Target, a glutathione S-transferase from Pseudomonadota: MARIGAPPAARDDVVHAVHERIAFCWAHMDSRLSPGSYLLGDALTVLDLYVTVVSRFGPWRARFCEVAPRMAPVVRRVDNEPRLQAFWRERFALE

Starting antibody Fv: VH: QVQLQQPGAELVKPGASVKLSCKASGYTFIIYYMNWVKQRPGQGLEWIGNIFPFLGMVNYNERFKSKATLTVDTSSSTAYMQLSSLTSDDSAVYYCARISMGDARNDYWGQGTLVTVSA VL: EIVMTQAAPSVPVTPGESVSISCRSSKSLVNDDGNTGLYWFLQRPGQSPQLLIYRVSNRASGVPDRFSGSGSGTAFTLRISRVEAEDVGVYYCLQILQAPYTFGAGTKLELK

Here is the predicted structure of the unmutated complex.
């Protein structure tokens, strides 16, 4: 789902503009990082958790992964981290 | 008014190179992949590769890795594909297209450039 | 490389009839996020391709509701109810799960 549902055309334009600005910010942050296994190196930190959660909000995870190719493997790794699975199911409705 | 403008045709000799252009307007160029697609006359579509202009990062279809080179000029919002060592097999229509998995409600295609390789 | 197979090279139809076009992938197209990277395009004669359906079942902007997509994993169907003359052309499925992105060979919709 790349855009918010079927609001009036004027609202779609505004939502799209906001989503483009957010995507730009993600791309900019991505361009300034050199991740290892995790965003700041080889160790999992709270930054990895924060970005993994935020990357699922509008304009959604697929867009995040598209504009942030260096961070994309990290958020996918954090999604699938065995140590975090109970936490994700309990707190954030991740499957 | 997203538009992708491509020249209509290029006539080139075997063994030469050609650099095809795709000028984008009406959207934020650097945060969308630009895809390139080949279609030989009367045949289907082949994905050549794409480029993410923000990073200059390129993904190539292995079959085209030695044939095509994708670049961008972000100051002019223009994507380029250079095709090298042209043979008659390279005669085709070449499309540029903005296709986004994350922002997928619309796609945008150029009208295509017909490349004809003949002596 | 993921192979996309459209078994029917052409499908003849009469205007007003409904038709289904099939596409199969050699591998599941479900990504890590649970989205399925299967797209449908129409190329009318003399025109560039245009998106009809994204992520299996979502209609692109401006696509009439007589077009619908369905399927899961490796088997997908594009259904066109009440076919109109303007629906003629070649229909392609495309996977955007992993590079290299690959198209099916296309299914040509022809009026009888």

The site was mostly helical. One side offered F24, A27, H28, S31, V67 and P69 to CDR-H1 and CDR-H2. Next came a charged stretch of E20, R63 and E66, shared by CDR-H1 and CDR-H3, and then R61 and R76, facing CDR-L1. H: and L: mark the heavy and light chains, unprefixed residues belong to the target, and numbering is sequential along each chain. All structures and binding effects here were predicted by computation, and none was measured.

Step 1, H:I30V/H:F54Y/H:G102F/H:R105F, scored about level with the start, which remained the working design. H:V30 still lay against F24, and H:Y54 added a hydrogen bond to H28. H:F102 reached R63 and E66 but gave up the glycine's backbone hydrogen bond to E66, so gains and losses may have cancelled.

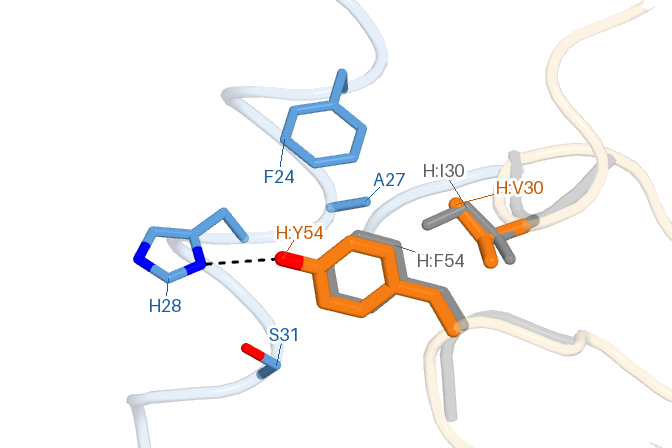
H:F54Y and H:I30V beside F24, A27, H28 and S31, with old side chains gray, new ones orange and target residues blue. In every panel, a dashed line is a polar contact in that particular model; the discussion ignores those that don't recur across predictions.

In step 2, H:Y33W/H:L55R/L:D32Y raised computed binding and became the working design. H:W33 kept its contact with E66 and added a hydrogen bond to that residue's backbone, plausibly through the indole NH. H:R55 bonded to the S31 backbone, though its positive charge sat near R70. L:Y32 traded a salt bridge with R76 for a hydrogen bond to R61. Any of these new bonds could have contributed.

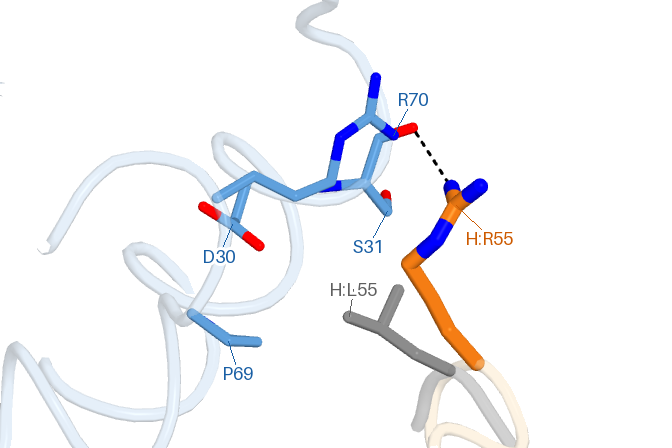
H:L55R with D30, S31, P69 and R70.

Step 3 tried H:G102F/H:R105Q/L:Y32F, and the modelled interaction got weaker. Each mutation removed a hydrogen bond: H:G102 to E66, H:R105 to H16 and L:Y32 to R61. The new phenylalanines touched A62, E66 and N80, apparently without making up the loss.

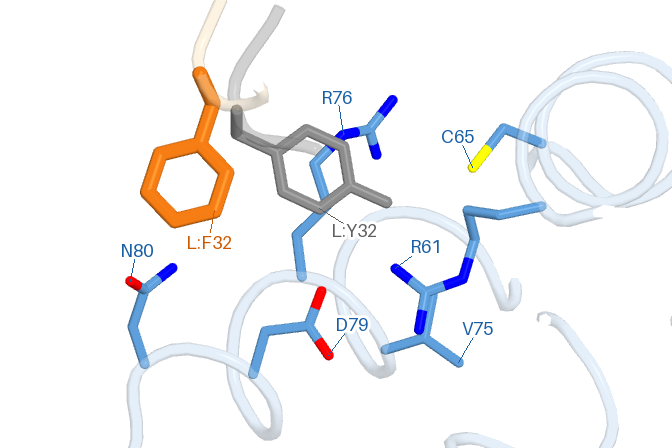
L:Y32F with R61, R76 and N80.

With H:I30T/H:I31V/H:R55N/H:R105E in step 4, computed binding was essentially unchanged, and the set was not kept. H:T30 only grazed F24, while H:V31 retained that contact and its backbone bond to R63 and also reached A23. H:N55 lost the S31 bond but removed a positive charge near R70, and H:E105 let go of H16.

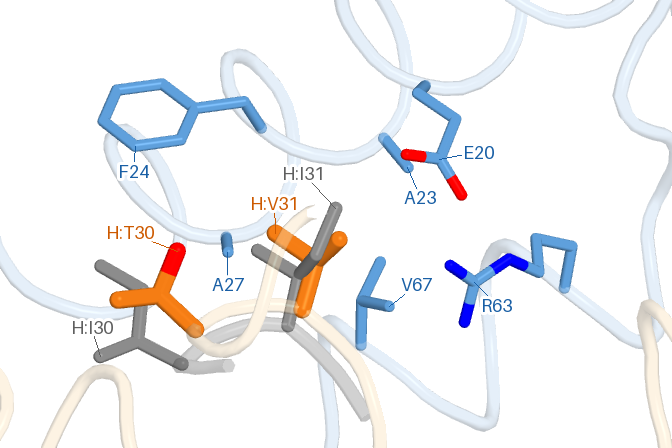
H:I31V and H:I30T near A23, F24 and R63.

Step 5, H:R55N/L:Y32D, scored above the working design and replaced it. Neutral H:N55 only brushed D30 and R70, and L:D32 returned an acid to the neighbourhood of R76. H:M57 picked up R70, and L:D33 settled against R61. Since both mutations cost a hydrogen bond, better charge matching with these arginines seemed the likelier explanation. The design now differed from the start only by H:Y33W/H:L55N.

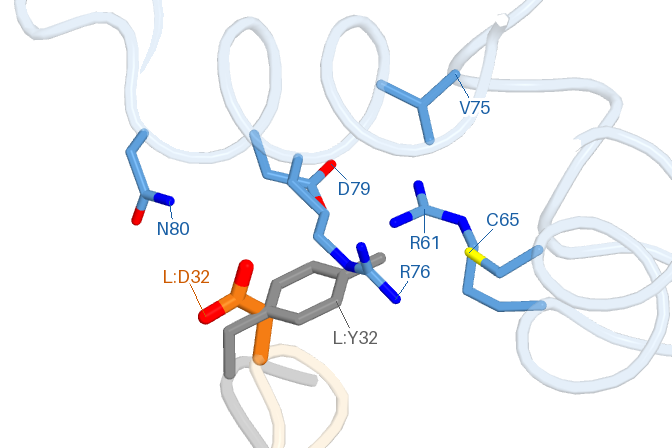
L:Y32D among R61, R76 and D79.

Step 6 brought H:F52G/H:F54D/H:D103I/L:D32N, and computed binding fell sharply. The complex could not be placed reliably, so its new contacts were unknown. The set had removed both CDR-H2 rings, which covered F24, A27, H28, S31 and V67, and that probably outweighed any relief from moving H:D103's charge away from E20.

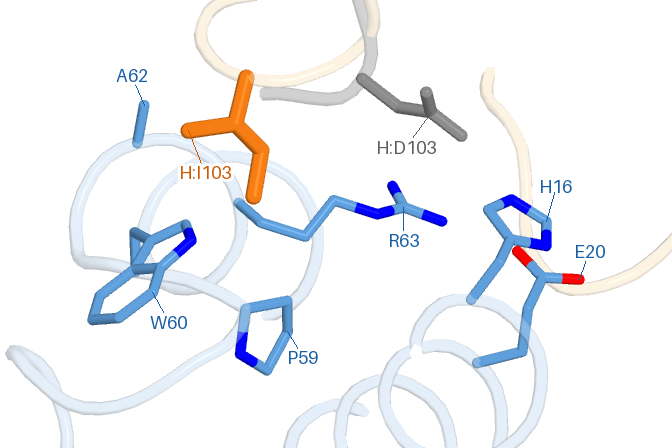
H:D103I near E20 and R63, with the variant laid onto the earlier design's pose.

For step 7, H:F52Y/H:F54Y/H:M101F/L:D32E, the modelled interaction got stronger, and all four were carried forward. The tyrosines kept rings on the target while their hydroxyls offered new hydrogen bonds, H:Y52 to the V67 backbone and H:Y54 to H28. H:F101 rested on A62 and bonded through its backbone to E66, where methionine had made only glancing contact. The longer L:E32 formed a salt bridge with R76, as did its neighbour L:D33. The gain could not be assigned to any one mutation.

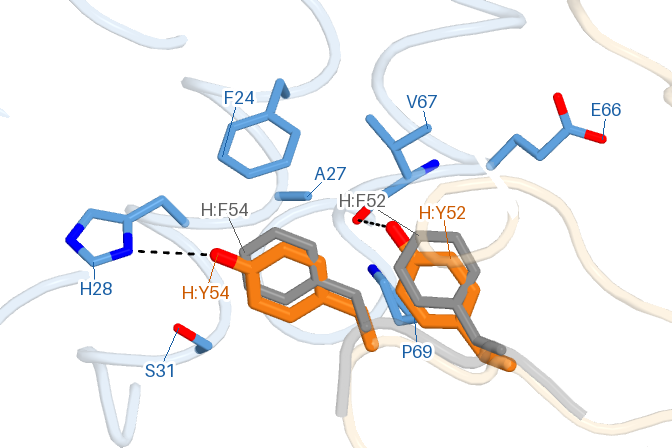
H:F54Y and H:F52Y with F24, H28, V67 and P69.

H:Y52L/H:Y54L/H:G102Y/L:E32D, step 8, scored far below the working design. The leucines lost both tyrosine hydrogen bonds and covered less surface, with H:L54 touching only A27. H:Y102 reached P59, A62 and R63 but lost the bond to E66. L:D32 still paired with R76, which pointed toward the heavy chain as the main problem.

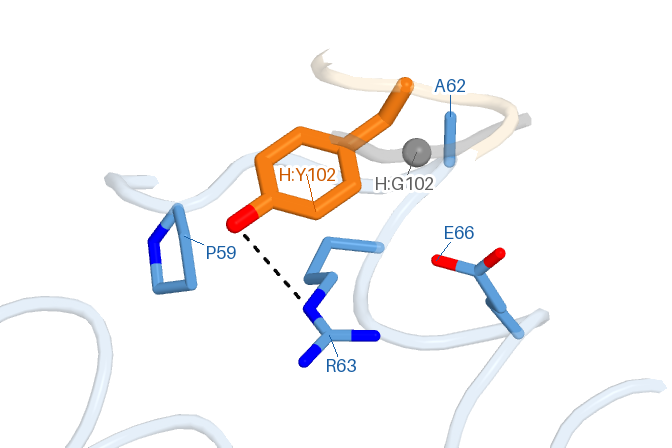
H:G102Y with P59, A62, R63 and E66.

In step 9, H:Y54L/H:N55D/H:G102R/H:D103E made the modelled interaction much weaker. The binder shifted on the target, H:L54 again held only A27, and both H:F101 and position H:102 lost their backbone bonds to E66. H:D55 gained a salt bridge with R70 and H:E103 was clear of E20, but these electrostatic improvements did not rescue the set.

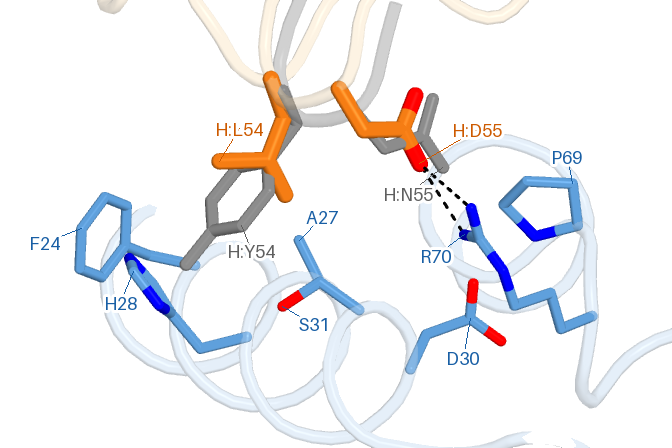
H:Y54L and H:N55D near A27, S31 and R70.

Computed binding went down in step 10, with H:I31V/H:Y52F/H:R105E/L:N31D. H:V31 preserved the isoleucine's contacts, L:D31 added a salt bridge with R76, and H:105 had no lasting contact before or after. The clearest loss was at H:F52, which had no hydroxyl for the V67 backbone and touched A27 instead of P69.

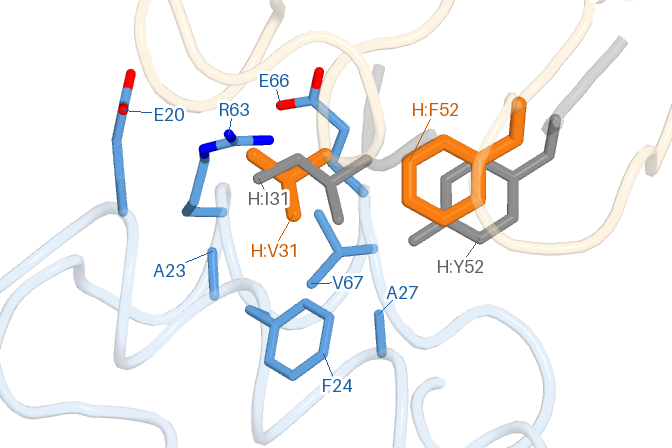
H:I31V and H:Y52F with A23, F24, A27 and V67.

Step 11, H:Y32S/H:F101L/L:D33K/L:Y101L, also scored below the working design. H:S32 was too short to keep the tyrosine's bond to E20, and H:L101 kept A62 but lost E66, as did H:G102. L:K33 abandoned the salt bridges with R61 and R76, as expected of a positive charge facing arginines. L:101 stayed off the interface.

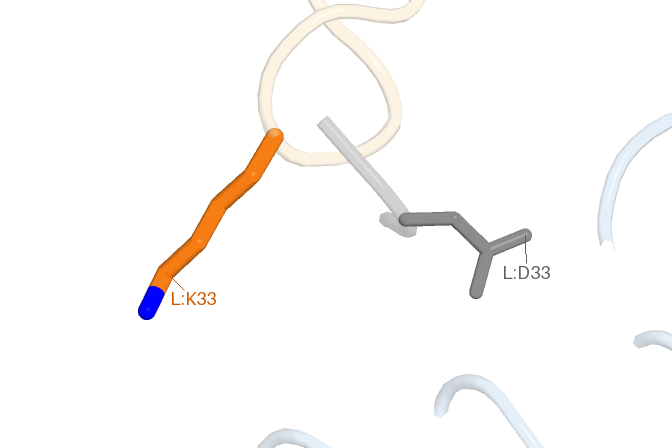
L:D33K, with the old binder laid onto the new pose and no target residue close enough to draw.

The pair H:I31Y/H:F101S in step 12 lowered computed binding a great deal. H:Y31 kept F24 and reached R21, but the binder moved, and H:Y32 and H:W33 lost their hydrogen bonds to E20 and E66. H:S101 lost A62 and E66. Either extra bulk at H:31 or the missing ring at H:101 could have unseated the loops.

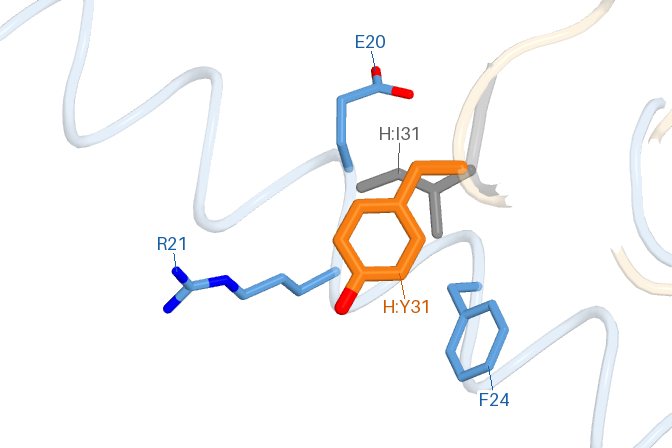
H:I31Y near E20, R21 and F24, with the old binder laid onto the new pose.

Step 13, H:Y32F/H:Y54D/H:F101L/H:D103H, scored well below the working design. H:F32 kept R63 but had no hydroxyl for E20, and H:L101 came off A62. H:D54 left F24 and H28 altogether, a small charged group being a poor substitute for a ring on this partly hydrophobic surface. H:H103 only skimmed R63.

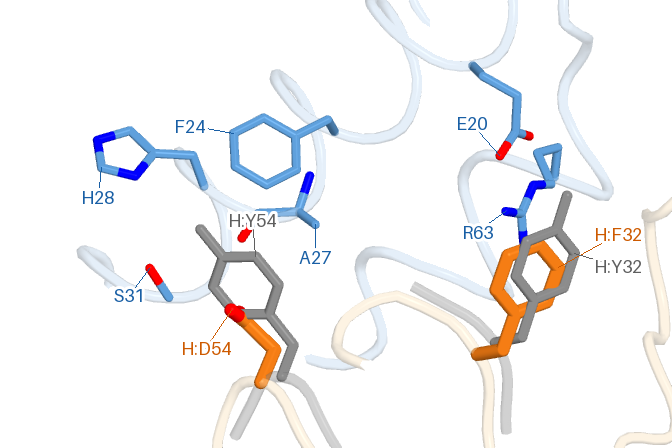
H:Y54D and H:Y32F with E20, F24, H28 and R63.

With H:Y32Q/H:R105Q/L:N35M/L:R55V in step 14, the modelled interaction weakened greatly. H:Q32 was polar but only grazed E20 and R63, and both H:S100 and H:G102 lost their bonds to E66. The other three positions had made little or no contact, so H:Y32 may have helped hold CDR-H3 in place, although indirect effects of the others remained possible.

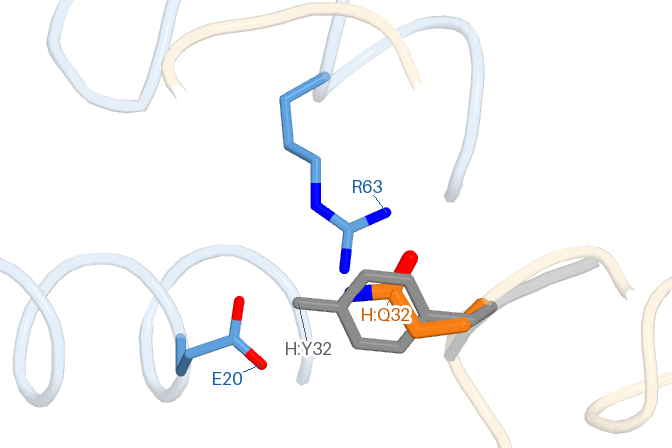
H:Y32Q beside E20 and R63.

Step 15 combined H:I31A/H:Y32P/H:Y54H/H:G102P, and computed binding dropped steeply. No trustworthy binding geometry emerged. All four original residues had made hydrogen bonds to the target, and proline, which restricts the backbone and lacks an amide hydrogen, may have distorted both CDR-H1 and CDR-H3.

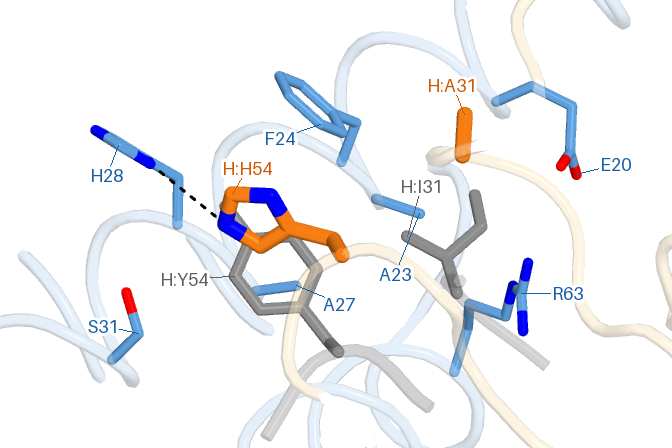
H:Y54H and H:I31A near F24, H28 and R63.

H:Y52F/H:Y54L/H:S100R/H:F101Q scored below the working design in step 16. Hydrogen bonds to V67 and H28 disappeared with the tyrosines, although H:L54 did reach F24 this time. H:R100 found no steady partner where serine had bonded to E66, so an opposite charge did not guarantee a salt bridge. H:Q101 touched E66 but lost the backbone bond and A62.

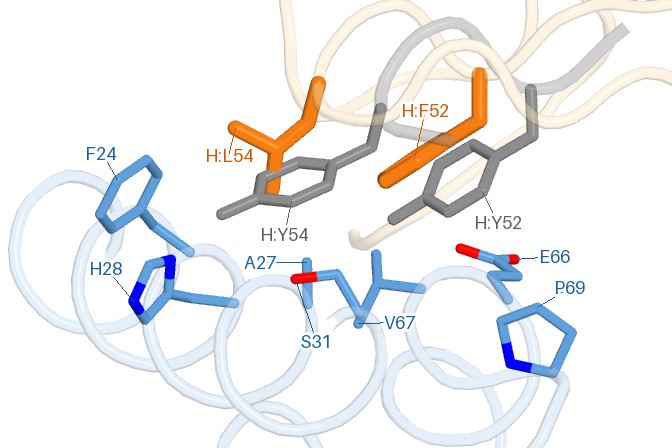
H:Y54L and H:Y52F with F24, A27, H28 and V67.

In step 17, H:G102D/H:R105H/L:N31D sent computed binding down. H:D102 lost the backbone bond to E66, perhaps because an acid was unwelcome so near a glutamate, or because the loop needed glycine's flexibility. Neither H:H105 nor L:D31 held the target, so the R76 salt bridge from step 10 did not recur.

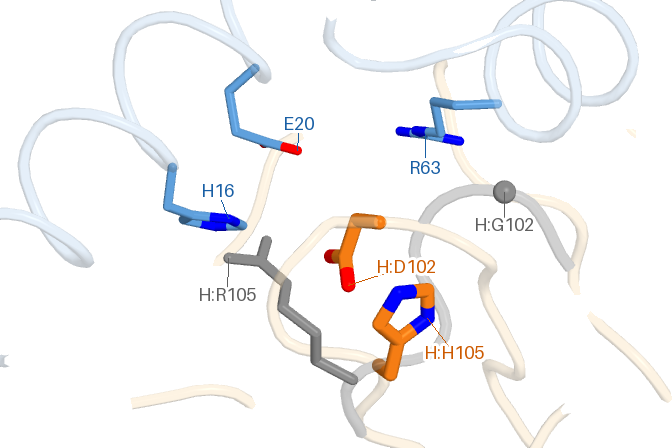
H:G102D and H:R105H near H16, E20 and R63, with the old binder laid onto the new pose.

Step 18, H:Y52L/H:Y54F/H:R105H/L:D33E, gave a weaker modelled interaction. H:L52 and H:F54 touched the same residues as the tyrosines, L:E33 kept both salt bridges, and H:H105 stayed clear. What went missing was the pair of hydrogen bonds to V67 and H28, suggesting that the hydroxyls added something beyond shape.

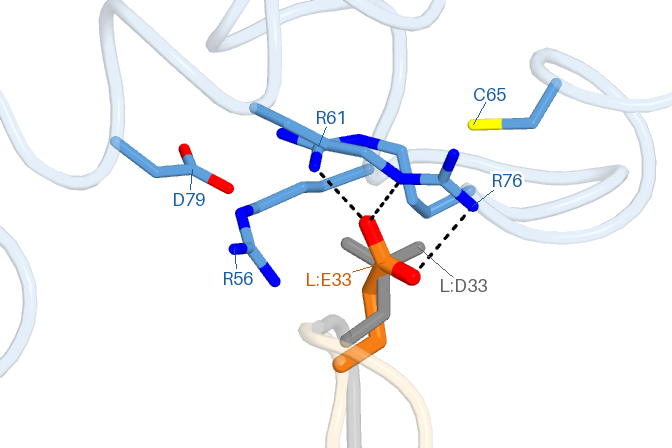
L:D33E with R56, R61, R76 and D79.

The best design was the one from step 7, carrying H:Y33W/H:F52Y/H:F54Y/H:L55N/H:M101F/L:D32E. It scored far above the start, with a confidently predicted interface.

Its sequence: VH: QVQLQQPGAELVKPGASVKLSCKASGYTFIIYWMNWVKQRPGQGLEWIGNIYPYNGMVNYNERFKSKATLTVDTSSSTAYMQLSSLTSDDSAVYYCARISFGDARNDYWGQGTLVTVSA VL: EIVMTQAAPSVPVTPGESVSISCRSSKSLVNEDGNTGLYWFLQRPGQSPQLLIYRVSNRASGVPDRFSGSGSGTAFTLRISRVEAEDVGVYYCLQILQAPYTFGAGTKLELK

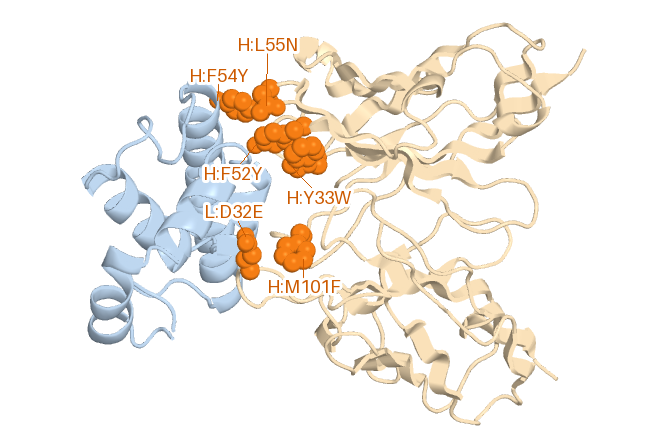
The whole final complex, with the target pale blue, the binder pale orange and side chains that differ from the start as orange spheres.

For this target, the predictions favored aromatic side chains that also make hydrogen bonds: H:Y54 across F24, A27, H28 and S31, H:Y52 at V67 and P69, H:Y32 between E20 and R63, and H:W33 at the E66 backbone. Modest aliphatic residues at H:30 and H:31 suited F24. In CDR-H3, they favored H:S100, H:F101 and H:G102, all bonded to E66, with the phenylalanine covering A62. Acids at L:32 and L:33 matched R61 and R76, and the neutral asparagine at H:55 avoided placing a positive charge near R70.

The predictions argued against leucine or aspartate at H:54, losing the tyrosines at H:32 or H:52, and lysine at L:33. Replacing H:G102 never came with a gain, and neither did removing the charge clash between H:D103 and E20 by mutating that aspartate. Because every mutation was tested alongside others, these preferences remained inferences, firmest where the same contact loss recurred across several steps.